# Antibody variants against a Delftia XRE family transcriptional regulator

The site on this XRE family transcriptional regulator from Delftia posed a problem of mixed chemistry. Arginines lay among acidic residues, beside a helical stretch bearing proline, glycine and tyrosine, so an antibody Fv had to accommodate both charges as well as uncharged surface. All structures and binding outcomes here were predicted by computation, and none came from an assay.

Target sequence: MNPFKLFFCELDRRGRAEFAERCGTTPGLLSKLVYGGGKVELGLADVMVALGGGRFSLDALPLTERARFQNEARSIGHGRCA

Starting Fv: VH: EVKLEESGGGLVQPGGSMKLSCATSGFTFSDYYMDWVRQSPEKGLEWVAEIDKKSEFYATYYAESVKGRFTISRDDSKRRVYLQMNTLRAEDTGIYYCTGEDDKHDAAIYWGQGTLVTVSA VL: DVVMTQTPLSLPVSLGNQASISCRSSQSLLRENGNTFLHWYLQKPGQSPKLLIYKVSNLYSGVPDRFSGSGSGTDFTLKISRVEAEDLGVYFCSQDSKGSPTFGSGTKLEIK

The two are predicted to dock like this:
């Protein structure tokens, strides 16, 4: 199972709302990423990984095409500023 | 006026299957979390399952005692909630209520009248 | 699962007197964001449960103000300041703060 999906599914409904609030997003967006084929921009993805407590990494998240390119660019030394 | 009307209960043998339905009216169904809660003399009130609203992509949750055997679903166009119950056991016997929770109260504010499910050999 | 313990299980009371019902949880119901999802329901004879109080102390619409709720952490109380005949039934506390939602075993309010 995808580590982010596992992390999300282990939270109860209250825990999902609390994680969304800490990330500055909504439970609906997080549910869409897990169940609805949603994509996430790099800024939010980085916050989610930082607050995820080591349970998942960036490669577990469904990045938008733009976020994927931006991440690849910073991995070879470009875009190191977040 | 708000109405929740459960149906589909009855007598069933252990190992059997049954599908409950809950017809709703009088509120904006797509904005509500919908649950099944059962009541028996032996165990009192027990939460069974929840299905989230459309904006949460209908995420589902199950009590451990029913996980893998029961499936909650909803049809927002018909304003109905369903509970498919498979591999029924005697301990599943009880009155099954359909409930609705909104974000304002964070509690089940609407309850149906219940439908009786009896699992007996 | 969080165990909800209600006391007393049966509460005989004279009309016009105060009634007090206790609910204790096996773990704190306080969430990190400050919310406590502890609710009280009344089930009158032959009826389904109805919400009285949500999130510890908030009266649901149409509930008389002789009902009040209080408490925090693991200890919660429902009070009825002047019991009326229509208050007969079984009172349940419930929580959905931690893990799966769970209910107390109920307190039967008896008049006399």
């Amino acid at each position: 199972m995808n580590p982010f999906k596992l992390f999300f599914c282990e939270l109860d409904r209250r825990g999902r709302a609390e994680f969304a609030e800490r990330c500055g997003t909504t439970p609906g967006l997080l549910s869409k990423l897990v169940y609805g084929g949603g994509k996430v921009e790099l800024g939010l993805a980085d916050v989610m990984v930082a607050l995820g407590g080591g349970r998942f990494s960036l490669d577990a998240l469904p990045l938008t095409e733009r976020a994927r390119f931006q991440n690849e660019a910073r991995s070879i030394g470009h875009g190191r500023c977040a | 006026e708000v109405k929740l009307e459960e149906s589909g209960g009855g007598l069933v043998q252990p190992g059997g299957s049954m599908k409950l339905s809950c017809a709703t009216s009088g509120f904006t169904f797509s904005d509500y979390y919908m649950d099944w809660v059962r009541q028996s003399p032996e165990k009192g009130l027990e939460w069974v399952a929840e299905i989230d609203k459309k904006s949460e992509f209908y995420a589902t949750y199950y009590a451990e005692s029913v996980k893998g055997r029961f499936t909650i679903s909803r049809d927002d166009s018909k304003r109905r909630v369903y509970l498919q119950m498979n591999t029924l056991r005697a301990e599943d016997t009880g009155i099954y209520y359909c409930t609705g929770e909104d974000d304002k109260h964070d509690a089940a504010i609407y309850w149906g009248q219940g439908t009786l499910v009896t699992v007996s050999a | 699962d969080v165990v909800m313990t209600q006391t007393p299980l049966s509460l005989p009371v004279s009309l016009g007197n105060q009634a007090s019902i206790s609910c204790r949880s096996s773990q704190s119901l306080l969430r990190e964001n400050g919310n406590t999802f502890l609710h009280w329901y009344l089930q009158k004879p032959g009826q389904s449960p109805k919400l009285l109080i949500y999130k510890v102390s908030n009266l649901y619409s149409g509930v008389p103000d002789r009902f009040s709720g209080s408490g925090s952490g693991t200890d919660f109380t429902l009070k009825i300041s002047r019991v009326e005949a229509e208050d007969l039934g079984v009172y349940f506390c419930s929580q959905d703060s931690k893990g799966s939602p769970t209910f107390g075993s109920g307190t039967k309010l008896e008049i006399k």

Numbering runs sequentially along each chain. Antibody residues are marked heavy or light, and unmarked residues belong to the target. Each variant was made from, and compared with, the running best.

## Heavy E56->L and heavy F57->Y

In CDR-H2, heavy E56 touched the target's P27 and hydrogen-bonded to S31 and the G28 backbone, while heavy F57 lay against S31, K32, Y35 and G36. The double swap improved predicted binding and became the running best. The leucine kept only the P27 contact, the tyrosine covered the same patch, and heavy D52 gained a salt bridge to R13. This variant alone could not apportion the credit.

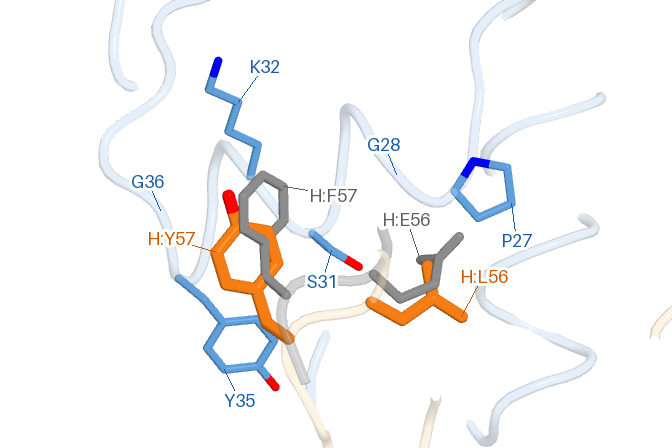
Heavy E56->L and F57->Y near P27, S31 and Y35, with old side chains gray, new ones orange and target residues blue. Dashes in these pictures mark polar contacts in a single prediction; the description keeps to bonds found in a majority of the models.

## Heavy Y57->G

This swap removed the ring covering S31, K32, Y35 and G36. Computed binding went down. The pose shifted, the glycine only grazed T26 and G28, and heavy Y33 and heavy D52 lost R13, suggesting that the ring had helped position the loop.

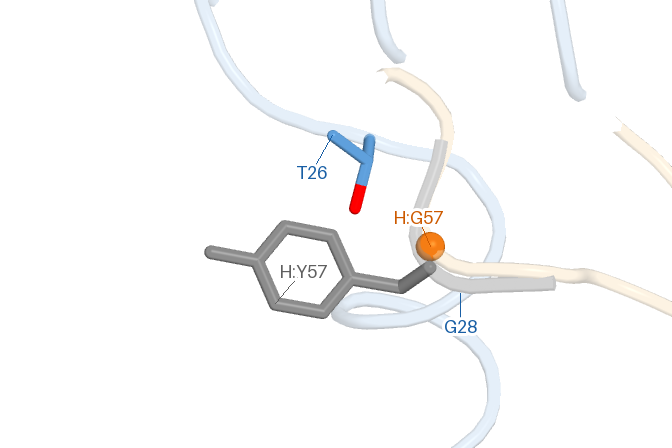
Heavy Y57->G near T26 and G28, with the old binder laid onto the new pose.

## Light F37->V

Light F37, in CDR-L1, rested against R14. The valine variant was a much poorer predicted binder. It still reached R14, but a small branched side chain probably could not replace an aromatic face against arginine.

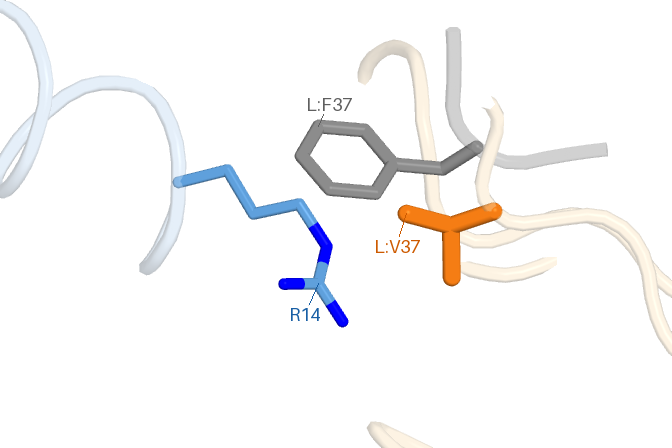
Light F37->V beside R14.

## Heavy L56->E

Heavy L56, which contacted P27, was returned to glutamate. The modelled interface deteriorated, although the P27 contact remained and the G28 hydrogen bond returned. Leucine was thus preferable in this background, perhaps because the loop already carried an acid at heavy 52.

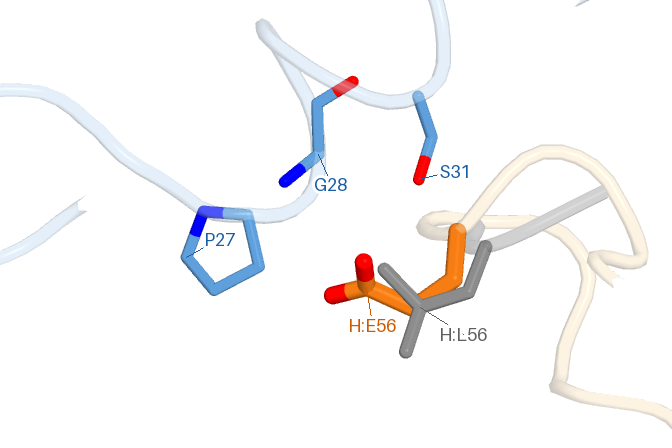
Heavy L56->E near P27, G28 and S31.

## Heavy D52->L

Heavy D52, in CDR-H2, formed a salt bridge with R13. Its replacement was predicted to be helpful and was carried forward. The leucine packed against R13 instead. Because heavy E50 and heavy E101 already paired with that arginine, nonpolar cover may have been worth more than another charge.

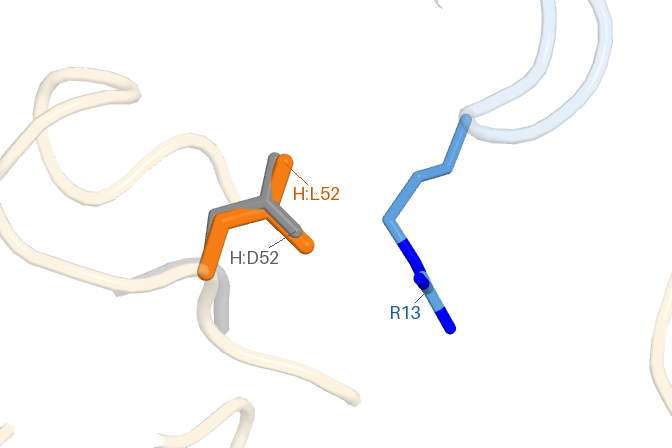
Heavy D52->L beside R13.

## Light F37->Y and light D96->S

Both original residues engaged R14, light F37 by packing and light D96, in CDR-L3, through a salt bridge and a backbone hydrogen bond. Predicted binding was sharply reduced. No reliable pose emerged, so disruption around R14 was only an inference, and neither swap could be singled out.

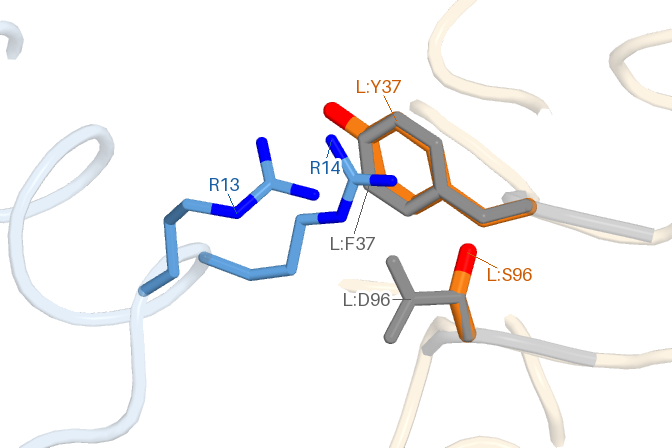
Light F37->Y and D96->S near R13 and R14, with the variant laid onto the earlier pose.

## Heavy L52->E and heavy Y57->F

Heavy L52 lay against R13, and heavy Y57 spanned S31, K32, Y35 and G36. Changing both gave a poorer predicted binder. The new residues kept those contacts, but the glutamate formed no salt bridge. An unpaired charge or the missing hydroxyl could have been responsible.

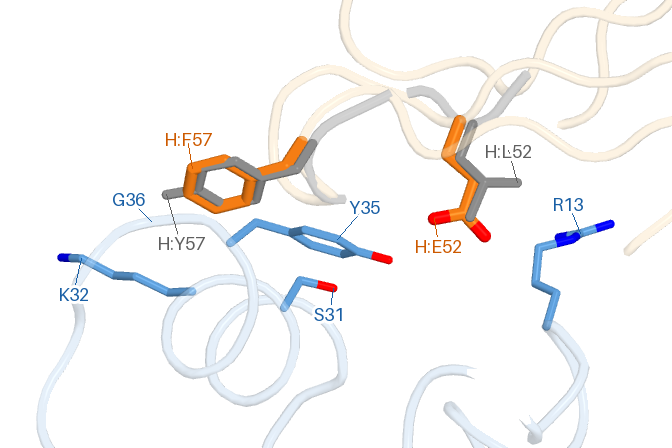
Heavy L52->E and Y57->F near R13, S31, K32, Y35 and G36.

## Heavy L56->E alongside heavy L52

The leucine touching P27 was again replaced by glutamate, now with leucine at heavy 52. Predicted binding was essentially unchanged, and the running best stayed. The glutamate retained the P27 contact, and heavy E50 gained packing against R13. With heavy D52 gone, the loop may have tolerated an acid more easily.

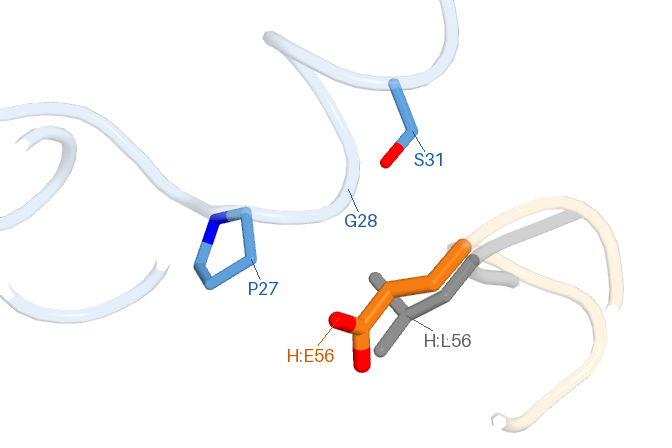
Heavy L56->E near P27, G28 and S31.

## Heavy Y57->D

Aspartate replaced the ring that lay across S31, K32, Y35 and G36. Computed binding fell steeply. The aspartate hydrogen-bonded to T26 and touched G28, leaving the original patch, while heavy L52 lost R13. A new polar contact apparently could not make up for the broad aromatic one.

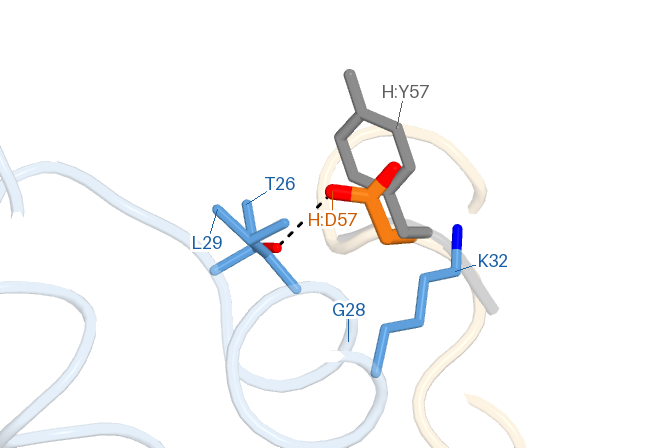
Heavy Y57->D near T26, G28 and K32, with the old binder laid onto the new pose.

## Heavy S55->D and heavy L56->E

Heavy S55 only brushed G28 and S31, and heavy L56 contacted P27. The pair was predicted to be harmless but offered no clear gain, so it was not kept. Contacts stayed the same, consistent with both acids sitting at the rim of the interface.

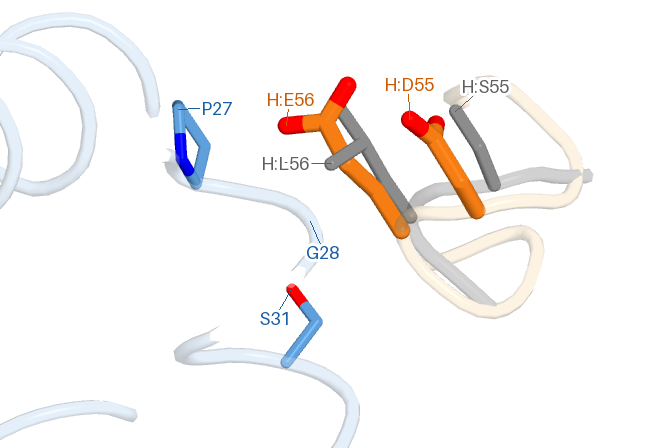
Heavy S55->D and L56->E near P27, G28 and S31.

## Heavy L56->R

This swap put a positive charge in place of the leucine on P27. Predicted binding was reduced, even though the arginine kept that contact and hydrogen-bonded to S31. The contacts did not explain the loss, but repulsion from the arginine-rich site was plausible.

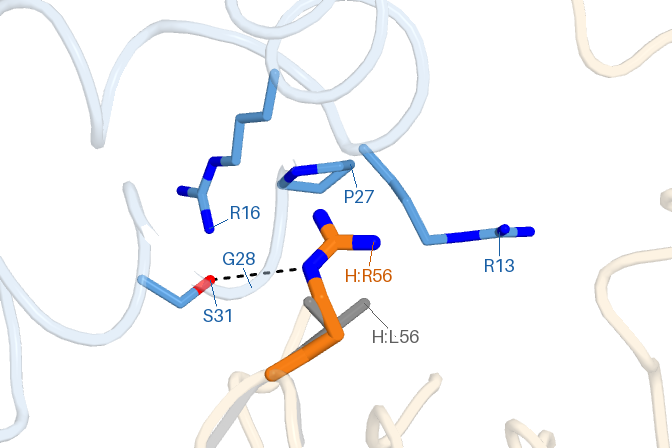
Heavy L56->R near R13, R16, P27 and S31.

## Light R31->M and light D96->V

Light R31, in CDR-L1, formed salt bridges with D12 and E18 and touched R14, while light D96 paired with R14. The swaps were predicted to be very harmful, and no dependable pose was found. Lost charge pairing was the likely cause, though their separate effects were unknown.

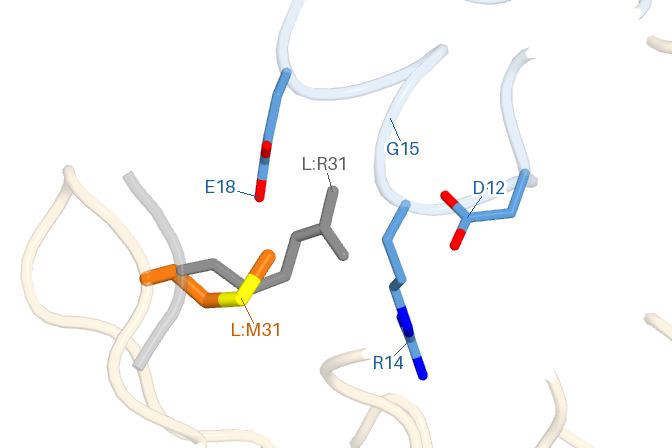
Light R31->M near D12, R14 and E18, with the variant laid onto the earlier pose.

## Heavy S55->D, heavy L56->E and heavy A59->D

In CDR-H2, heavy S55 grazed G28 and S31, heavy L56 touched P27, and heavy A59 barely reached R16 and Y35. The modelled interface improved, and this variant became the running best. Heavy D59 formed a salt bridge with R16 and both hydrogen-bonded to and packed against Y35, while heavy Y61 gained a hydrogen bond to the L11 backbone. Since the other two swaps had been neutral together, heavy D59 probably supplied the gain.

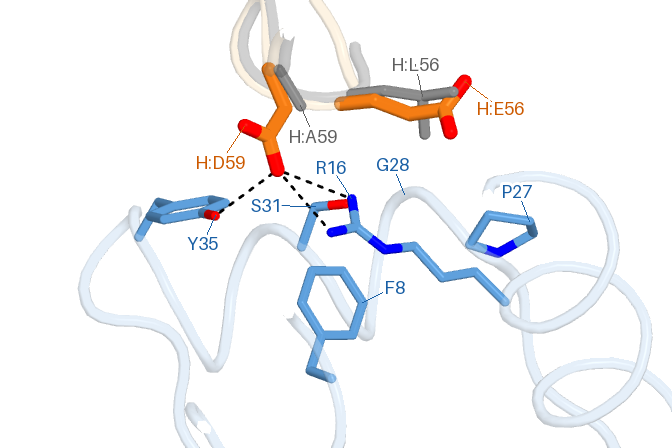
Heavy A59->D and L56->E near R16, P27 and Y35.

## Heavy L52->E and heavy D59->A

Heavy L52 covered R13, and heavy D59 engaged R16 and Y35. This variant was a far poorer predicted binder. The glutamate touched R13 without pairing, the alanine kept only packing against Y35, and heavy Y61 lost its backbone hydrogen bonds to L11 and R13. Both swaps may have contributed.

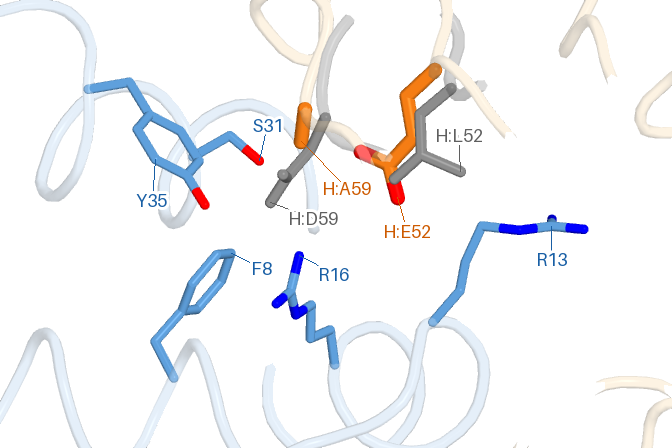
Heavy L52->E and D59->A near R13, R16 and Y35.

## Heavy Y57->S and light R31->Q

Heavy Y57 covered S31, K32, Y35 and G36, and light R31 paired with D12 and E18. Computed binding dropped greatly. The serine hydrogen-bonded to S31 and touched Y35, while the glutamine merely contacted E18. New salt bridges elsewhere, including light E32 with R22, apparently did not offset the combined loss of ring and charge.

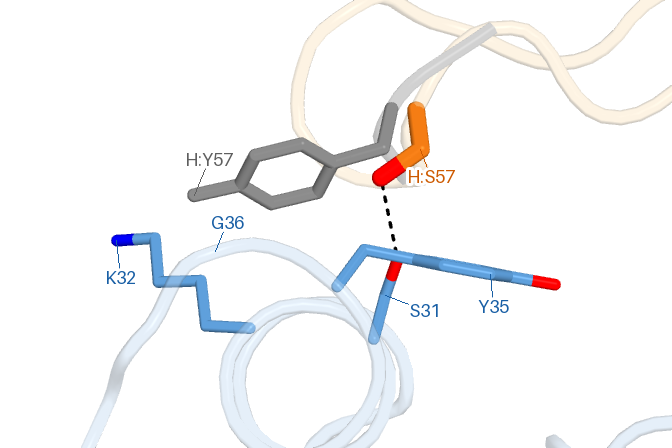
Heavy Y57->S near S31, K32, Y35 and G36.

## The final design

The overall best carried heavy D52->L, S55->D, F57->Y and A59->D, with heavy 56 back at glutamate and the light chain unchanged. It was a far better predicted binder than the start, and its interface was modelled with confidence.

Final Fv: VH: EVKLEESGGGLVQPGGSMKLSCATSGFTFSDYYMDWVRQSPEKGLEWVAEILKKDEYYDTYYAESVKGRFTISRDDSKRRVYLQMNTLRAEDTGIYYCTGEDDKHDAAIYWGQGTLVTVSA VL: DVVMTQTPLSLPVSLGNQASISCRSSQSLLRENGNTFLHWYLQKPGQSPKLLIYKVSNLYSGVPDRFSGSGSGTDFTLKISRVEAEDLGVYFCSQDSKGSPTFGSGTKLEIK

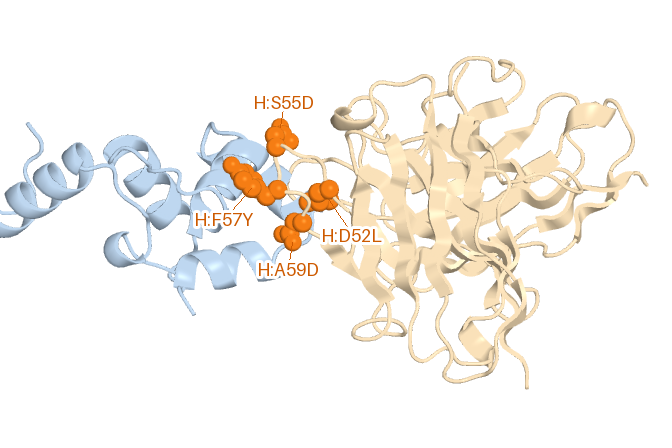
The final complex, with the target pale blue, the binder pale orange and side chains that differ from the start as orange spheres.

## What the predictions favored

The predictions favored surrounding the target's arginines with both acids and packing surfaces. R13 lay between heavy E50 and E101 and heavy Y33, L52 and Y61, with leucine preferred over aspartate at heavy 52. R14 paired with heavy E101, heavy D106 and light D96, and valine was a poor substitute for the ring of light F37. R16 and Y35 favored aspartate at heavy 59, the S31 to G36 patch an aromatic at heavy 57, and D12 and E18 apparently the positive charge of light R31.

Heavy 55 and 56 tolerated acids once heavy 52 was leucine. The changes to avoid were small residues at heavy 57, arginine at heavy 56 and, on the evidence of combined swaps only, glutamate at heavy 52 or loss of charge at light 31 and light 96.